# Mutating a nanobody against a rhodanese domain

The target is a rhodanese domain-containing protein from Hyphomonadaceae.

Target sequence: MGLFDKLFGGSSRPAIPQIDPADANDRVRKKQLILVDVRTESEWESGIPKGAHTVTLGDPRMVDTIYGFMKEDASAPVAVICRSGMRSGRAAKLLAGAGFTDVSNVRGGMMAWTAANLPVKQYRK

Starting nanobody, numbered sequentially: QVQLVESGGALVQPGGSLRLSCAASGFLFSNFLTRWYRQAPGKEREWVAGMFAVEGRTSYEDSVKGRFTISRDDARNTVYLQMNSLKPEDTAVYYCNVQALEDYWGQGTQVTVSS

A model of the two together, with the target as the first chain:
């Protein structure tokens, strides 16, 4: 009896694991984690995490788009990042509810990412 | 704004079939967990069926397994509940639900199974 039955028949949602920025960066570099920046496009213009994909929280195709980043494997590890962790926490809950089974939120968002001097790249539309 | 509108509820005889529809505006069903609930008079609302957005995984309450089928038409942005071999105990108001950051509900559609 897994999380699947609770999401369909239960009323509670599971807590979303937090991942520290340095750990997320290491796993992205090793191709062991898909990282998605869910901020707005104007925020991406100041830089996104190196190796990250982009789709804004609230995009009507966010789940479809992220599923594509994961090569249509809902069990693949995925982490979401926003500025502080608030929006990405909401995004992570939506992904878990949509059927993704290994979803994490990046603790402290881009604020923590940049404070840790982790790599950033230019957003290209 | 999110809106869910159920339709297809009717009076049918035992053993009959109905297909309920849930049309949405303001979001895409392909991105959210979708569920059907029902509420019989004097009873609490109960879960009937559900479908994950990705990979189309479904699950059903035991009493409807093999008789009811949830499905989705992404081109029409509509979710269905096909109800076969209907019994008097299936009489209820049926509700479409979408689990987003908050739950969204339609107004319900009445199904009555009676001779």
């Amino acid at each position: 009896m897994g999380l699947f039955d609770k999401l369909f028949g239960g009323s509670s949602r599971p807590a979303i694991p937090q991942i520290d920025p340095a750990d997320a960066n290491d796993r992205v570099r090793k191709k062991q984690l898909i990282l998605v920046d869910v901020r707005t496009e104007s925020e991406w213009e100041s830089g996104i995490p190196k190796g990250a994909h982009t789709v804004t929280l609230g995009d009507p195709r966010m789940v479809d788009t992220i599923y594509g980043f994961m090569k249509e494997d809902a069990s693949a590890p995925v982490a979401v990042i926003c500025r502080s962790g608030m929006r990405s926490g909401r995004a992570a809950k939506l992904l878990a509810g949509a059927g993704f089974t290994d979803v994490s939120n990046v603790r402290g968002g881009m604020m923590a990412w940049t404070a840790a001097n982790l790599p950033v790249k230019q957003y290209r539309k | 704004q999110v809106q869910l509108v159920e339709s297809g509820g009717a009076l049918v005889q035992p053993g009959g079939s109905l297909r309920l529809s849930c049309a949405a505006s303001g979001f895409l069903f392909s991105n959210f967990l979708t569920r059907w609930y029902r509420q019989a008079p004097g009873k609490e609302r109960e879960w009937v069926a559900g479908m994950f957005a990705v990979e189309g995984r479904t699950s059903y309450e035991d009493s409807v397994k093999g008789r009811f089928t949830i499905s989705r038409d992404d081109a029409r942005n509509t979710v269905y509940l096909q109800m076969n071999s209907l019994k008097p105990e299936d009489t209820a108001v049926y509700y479409c639900n979408v689990q987003a950051l908050e739950d969204y509900w339609g107004q319900g559609t009445q199904v009555t199974v009676s001779s």

All structures and binding effects here are computed predictions, not measurements.

## 1. Arg35 and Glu55

Problem: What happens with glycine in place of the binder's Arg35 and lysine in place of Glu55? Arg35, in CDR1, contacts target Leu7 and Phe8. Glu55, in CDR2, hydrogen-bonds to target Tyr67 and Ala74, near the like-charged Asp73.

Solution: The variant underperforms the starting design in silico, with no reliable pose. Any benefit from reversing the charge near Asp73 may be outweighed by lost hydrogen bonds.

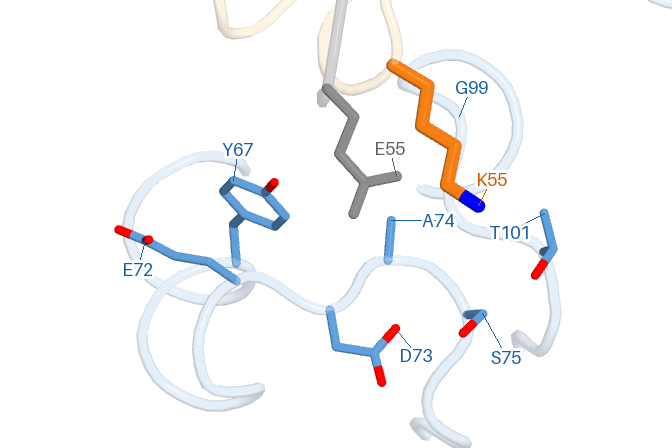
Lysine (new, orange) in place of Glu55 (old, gray), with target residues including Tyr67, Asp73 and Ala74 in blue. These views use one predicted model apiece and draw its polar contacts as dashes; the text follows the consensus of the predictions, so the two can differ.

## 2. Phe32 and Arg57

Problem: How does the binder fare with isoleucine in place of Phe32 and tyrosine in place of Arg57? Phe32 rests against target Leu94, and Arg57 hydrogen-bonds to the backbone of target Gly99.

Solution: It is a far poorer predicted binder, and its placement is uncertain. Losing either the ring or the arginine could be responsible.

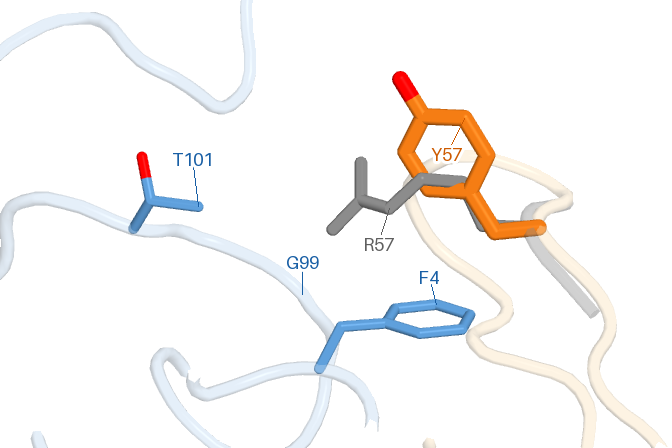
Tyrosine in place of Arg57, overlaid on the earlier pose near target Phe4 and Gly99.

## 3. Phe52

Problem: What does leucine in place of Phe52 do? This CDR2 ring lies against target Phe4, Leu7, Phe8 and Gly97 through Gly99.

Solution: The predicted effect is positive, making this the best design so far. Leucine keeps Phe4, Phe8 and Gly99, so a smaller hydrophobic group seems sufficient, though the contacts do not explain the gain.

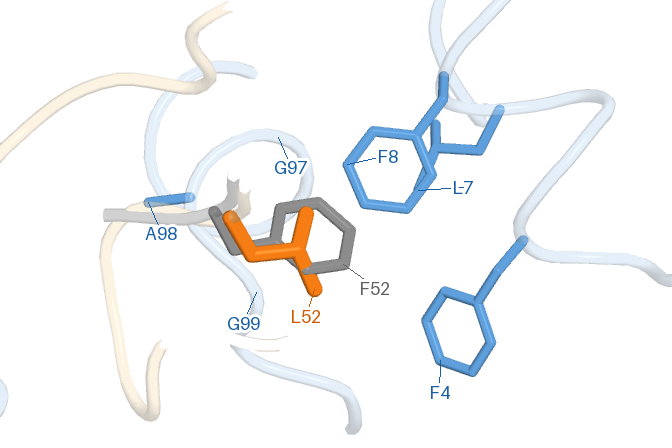
Leucine in place of Phe52, among target Phe4, Phe8 and Gly99.

## 4. Asn31, Arg57 and Ala100

Problem: What about tryptophan in place of Asn31, leucine in place of Arg57 and phenylalanine in place of Ala100? Asn31, in CDR1, hydrogen-bonds to target Val63 and Asp64. Arg57 now touches target Phe4, and the backbone of Ala100, in CDR3, bonds to target Arg13.

Solution: By the model, binding is much less likely, and no dependable pose emerges. Tryptophan probably cannot reproduce asparagine's hydrogen bonds, but any of the three mutations could contribute.

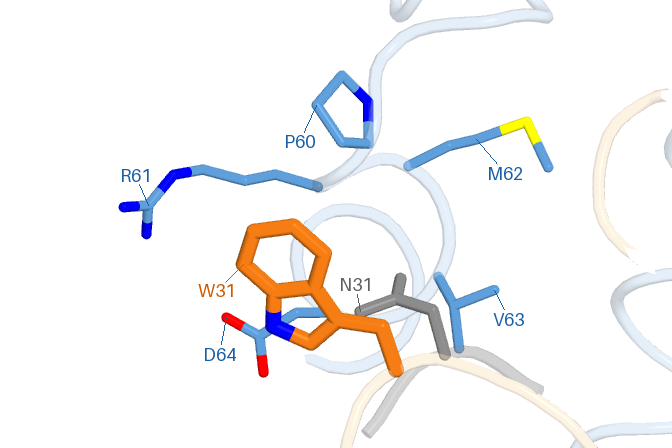
Tryptophan in place of Asn31, beside target Pro60 through Asp64.

## 5. Leu28

Problem: How does threonine in place of Leu28 compare? This CDR1 leucine leans on target Arg61.

Solution: The predicted effect is strongly negative, leaving the pose unresolved. Arginine has a hydrocarbon stem, which short, polar threonine probably covers less well.

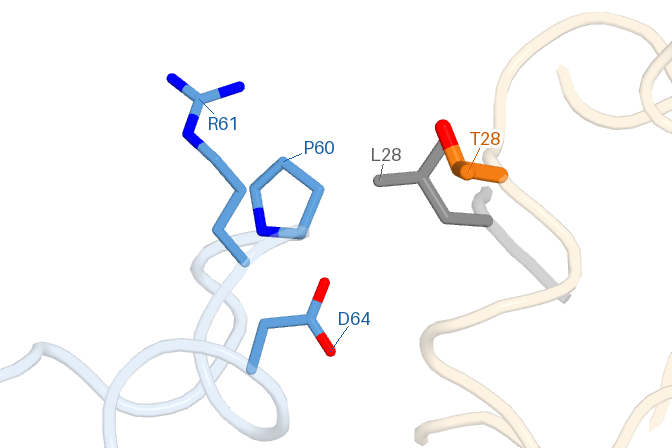
Threonine in place of Leu28, near target Arg61.

## 6. Asn31 and Val54

Problem: What follows from isoleucine in place of Asn31 and phenylalanine in place of Val54? Asn31 bonds to target Val63 and Asp64, while Val54, in CDR2, nestles against target Tyr67, Gly99 and Phe100.

Solution: The pair underperforms badly in silico and cannot be placed reliably. Isoleucine has no side-chain hydrogen bonds to offer, and phenylalanine may crowd valine's niche.

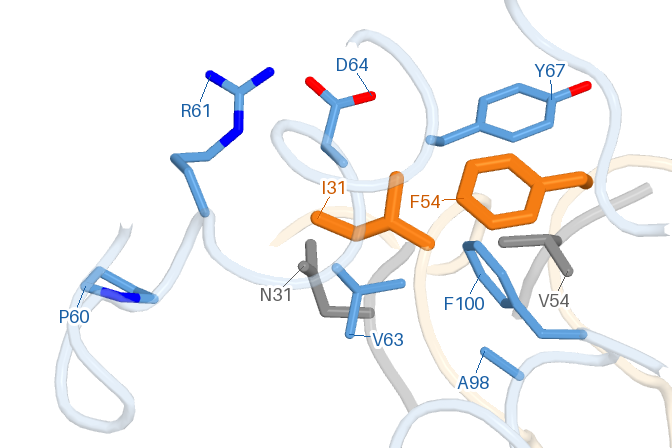
Phenylalanine in place of Val54 and isoleucine in place of Asn31, with target Asp64, Tyr67 and Phe100.

## 7. Leu28

Problem: How does aspartate in place of Leu28, the residue against target Arg61, affect the design?

Solution: This is a much poorer predicted binder, without a settled pose. A salt bridge looks plausible on paper, but together with the threonine result, this suggests that nonpolar contact matters more here.

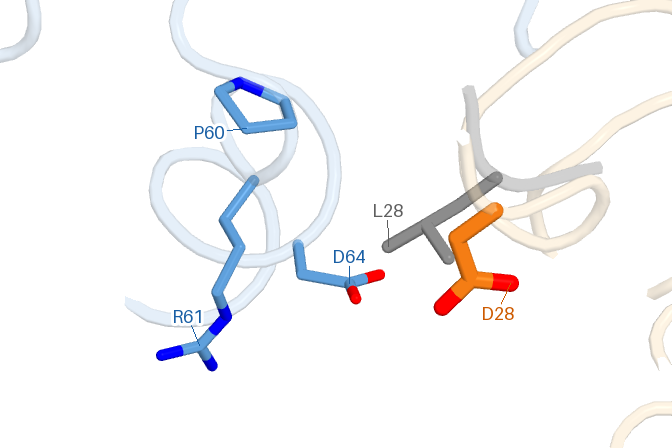
Aspartate in place of Leu28, near target Arg61 and Asp64.

## 8. Ser59 and Ala100

Problem: What comes of glycine in place of Ser59 and tyrosine in place of Ala100? Ser59, in CDR2, bonds to target Asp5 and touches Phe8. Ala100 bonds through its backbone to target Arg13.

Solution: The predicted effect is negative. Tyrosine bonds to the backbone of target Gly58 instead, and glycine only grazes Phe8. Binder Ser30 and Arg35 also lose hydrogen bonds, so the new bond probably fails to repay the losses.

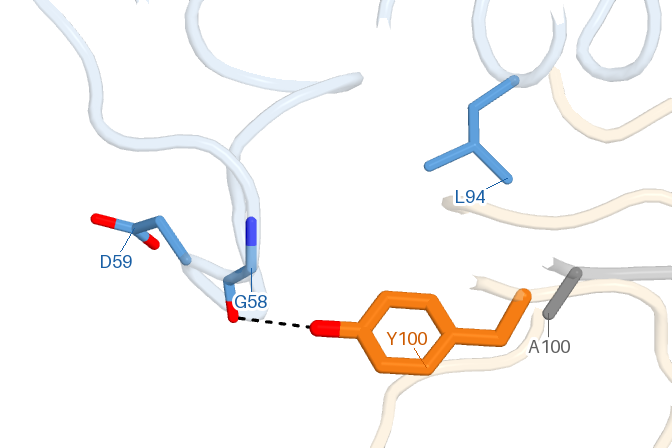
Tyrosine in place of Ala100, near target Gly58, Asp59 and Leu94.

## 9. Ser30 and Ala100

Problem: What about alanine in place of Ser30 and valine in place of Ala100? Ser30, in CDR1, hydrogen-bonds to target Asp64, and Ala100 to target Arg13.

Solution: The model makes binding far less likely and finds no convincing pose. Alanine lacks serine's hydroxyl, and branched valine may disturb the CDR3 backbone; this step cannot separate the two.

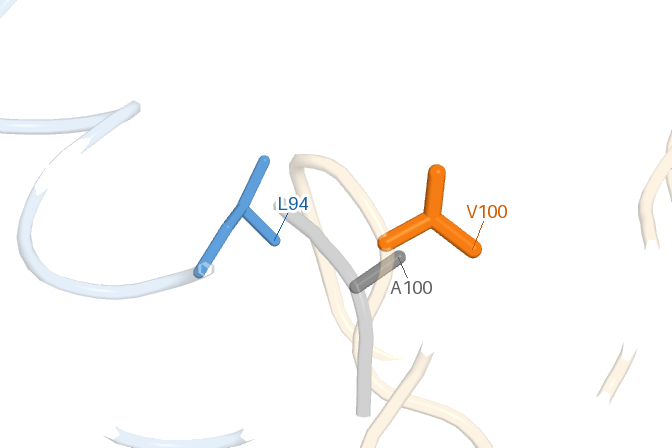
Valine in place of Ala100, near target Leu94.

## 10. Leu28, Ser30 and Leu52

Problem: What happens with aspartate in place of both Leu28 and Ser30, plus lysine in place of Leu52? These contact target Arg61, Asp64 and the Phe4/Phe8 patch, respectively.

Solution: The variant underperforms by a wide margin in silico, its pose undetermined. Asp28 was already costly alone. Asp30 may also repel target Asp64, and lysine brings charge to an oily patch.

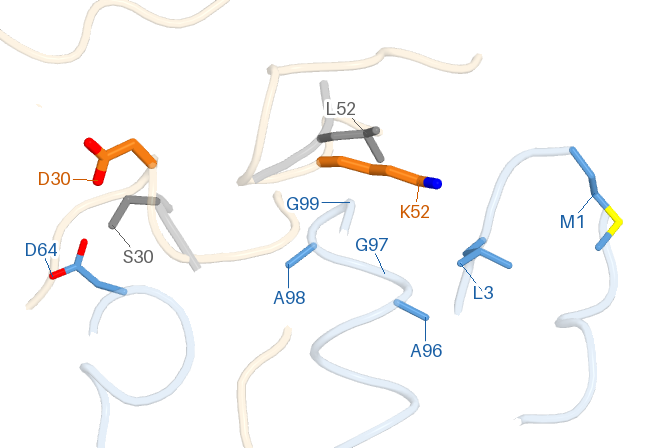
Lysine in place of Leu52 and aspartate in place of Ser30, with target Asp64 and Ala96 through Gly99.

## 11. Ala53, Arg57 and Leu101

Problem: How does the binder respond to proline in place of Ala53, asparagine in place of Arg57 and alanine in place of Leu101? Ala53, in CDR2, shares a backbone hydrogen bond with target Ala98. Arg57 touches target Phe4, and Leu101, in CDR3, meets target Arg90 and Leu94.

Solution: It becomes a far poorer predicted binder with no trustworthy pose. Proline may distort the backbone pairing, while the other two mutations shorten side chains that reached the target.

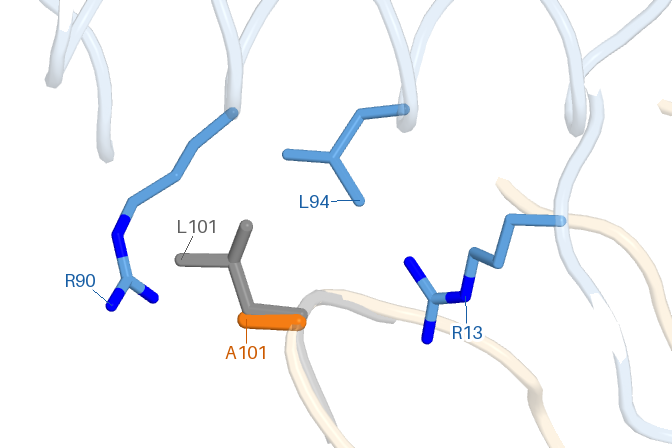
Alanine in place of Leu101, overlaid on the earlier pose near target Arg90 and Leu94.

## 12. Asn31 and Ala100

Problem: What does leucine in place of both Asn31 and Ala100 do? They hydrogen-bond to the target's Val63/Asp64 stretch and Arg13, respectively.

Solution: The predicted effect is heavily negative, and the pose is unclear. Leucine is about asparagine's size, hinting that polarity matters at 31, although added bulk at 100 could also be responsible.

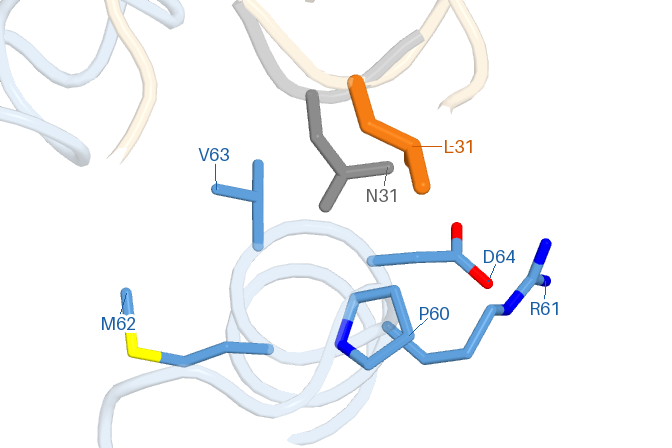
Leucine in place of Asn31, beside target Val63 and Asp64.

## 13. Asn31 and Arg35

Problem: What about alanine in place of both Asn31 and Arg35? Asn31 bonds to target Val63 and Asp64; Arg35 lies on target Phe8 and bonds to its backbone.

Solution: Binding is much less likely by the model, which settles on no pose. Removing polar anchors at two separate patches is the probable cause.

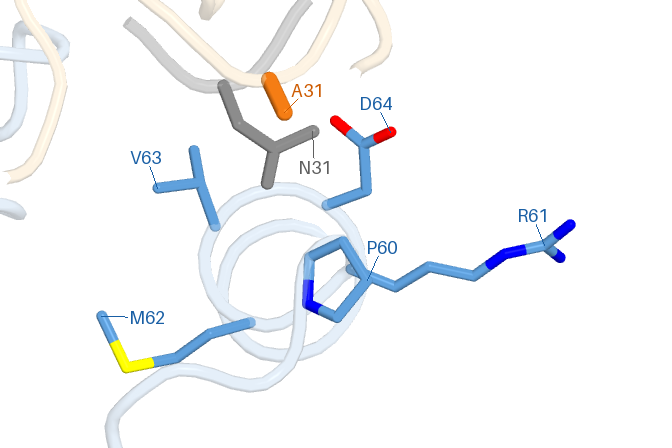
Alanine in place of Asn31, beside target Pro60 through Asp64.

## 14. Asn31 and Thr34

Problem: What follows from glutamine in place of Asn31 and serine in place of Thr34? Asn31 touches target Arg61 and bonds to Val63 and Asp64. Thr34, also in CDR1, makes no consistent target contact.

Solution: The pair greatly outperforms the best design so far in silico and is carried forward. Gln31 keeps the hydrogen bonds and adds packing against target Pro60 and Asp64, although binder Ser30 loses its bond to Asp64. The longer amide may fit better, but an indirect contribution from Ser34, still out of steady contact, remains possible.

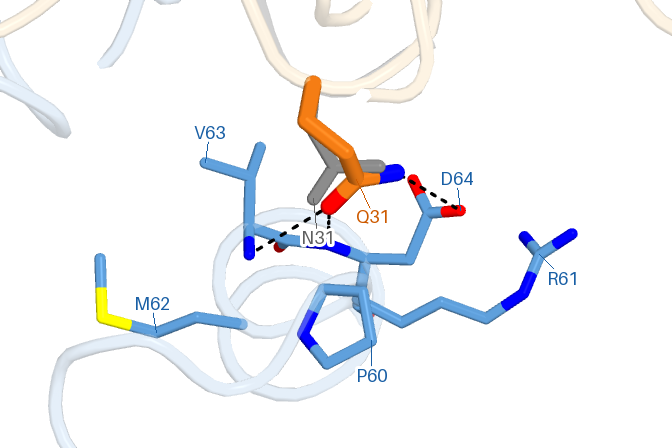
Glutamine in place of Asn31, beside target Pro60 through Asp64.

## 15. Met51, Ala53 and Glu55

Problem: How does CDR2 take glutamate in place of Met51, methionine in place of Ala53 and glycine in place of Glu55? Met51 brushes target Phe8, Ala53 pairs with target Ala98, and Glu55 bonds to target Tyr67 and Ala74.

Solution: The result is a much poorer predicted binder, with no reliable placement. Charge at 51 or bulk at 53 could explain it, but no mutation is isolated.

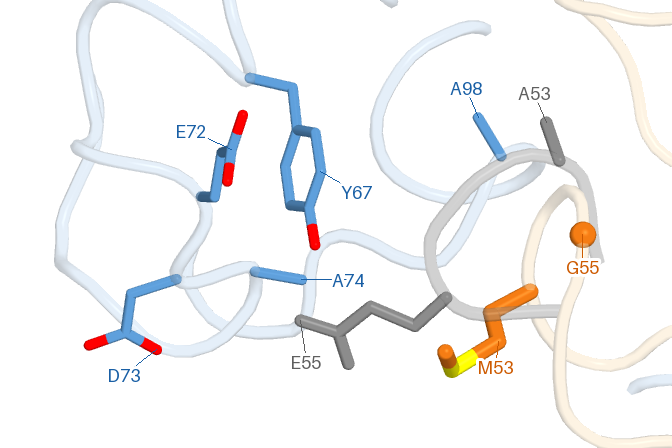
Glycine in place of Glu55 and methionine in place of Ala53, overlaid on the earlier pose near target Tyr67, Ala74 and Ala98.

## 16. Ala53

Problem: What does lysine in place of Ala53 do? The alanine sits against target Ala98, backbone bonded to backbone.

Solution: The predicted effect is sharply negative, and no firm pose remains. Such close backbone pairing probably leaves little room for a larger side chain, consistent with the proline and methionine variants.

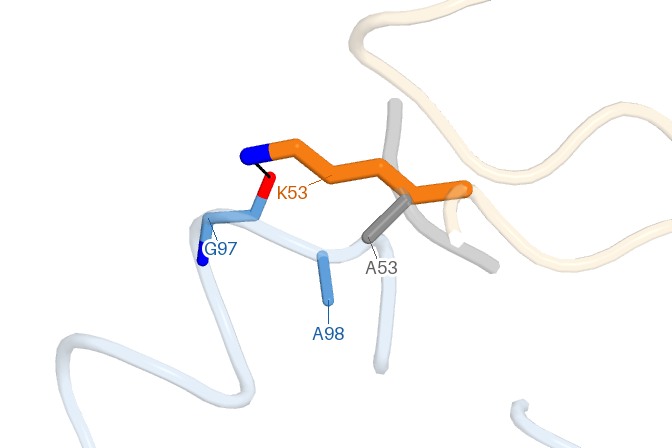
Lysine in place of Ala53, beside target Gly97 and Ala98.

## 17. Leu52, Glu55 and Gln99

Problem: What comes of phenylalanine in place of Leu52, glycine in place of Glu55 and leucine in place of Gln99? Leu52 touches target Phe4, Phe8 and Gly99, and Glu55 bonds to target Tyr67 and Ala74. Gln99, in CDR3, rests on target Arg13.

Solution: This is a better predicted binder, and all three mutations are kept. The restored ring regains target Gly97 and Ala98, Leu99 stays on Arg13, and Gly55 only skims its neighbors. Binder Arg57 leaves target Phe4. Leucine was favored at 52 in step 3, so either that preference depends on context or the other mutations supply the gain.

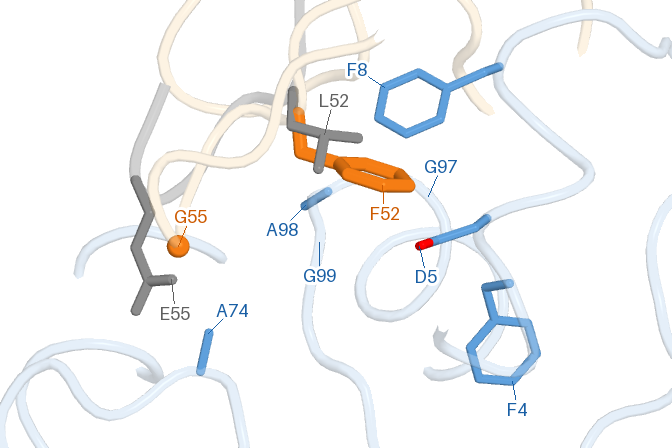
Phenylalanine in place of Leu52 and glycine in place of Glu55, with target Phe4, Phe8, Ala74 and Ala98.

## What the target wants

The best design overall comes from step 17 and far outperforms the start in silico, with a confidently modeled interface. It differs by Gln31, Ser34, Gly55 and Leu99.

Final sequence: QVQLVESGGALVQPGGSLRLSCAASGFLFSQFLSRWYRQAPGKEREWVAGMFAVGGRTSYEDSVKGRFTISRDDARNTVYLQMNSLKPEDTAVYYCNVLALEDYWGQGTQVTVSS

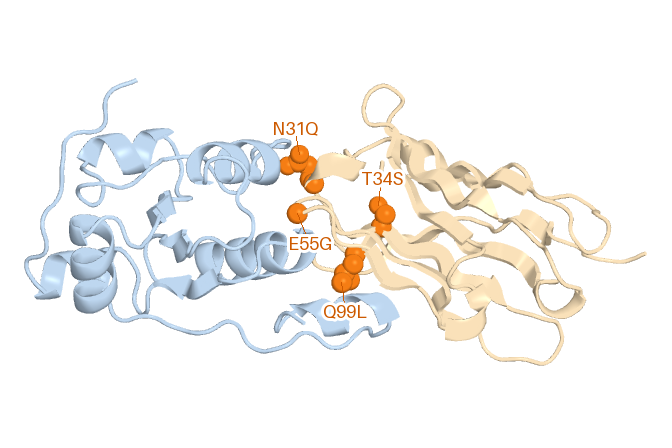
The final complex, with the target pale blue, the binder pale orange and the changed side chains as orange spheres.

The predictions favor an amide at binder position 31, bonding to the target's Met62 to Asp64 stretch, with glutamine in the best design. They favor leucine at 28 against target Arg61, and phenylalanine or leucine at 52 against target Phe4 and Phe8. Binder Leu33, Arg35 and framework Trp47 also surround Phe8.

Small Ala53 and Val54 pair with the backbone of target Ala98, while binder Phe32 and Leu101 cover target Leu94. Binder Leu99 and Ala100 meet target Arg13, and Arg57 forms a salt bridge with target Asp5. The hydrogen bonds from Ser30 and Glu55 appear dispensable.

The clearest things to avoid are short polar residues at 28 and lysine at 53. Nonpolar residues at 31, bulk at 100 and truncation of Arg35 also look unfavorable, though each was tested only alongside other mutations.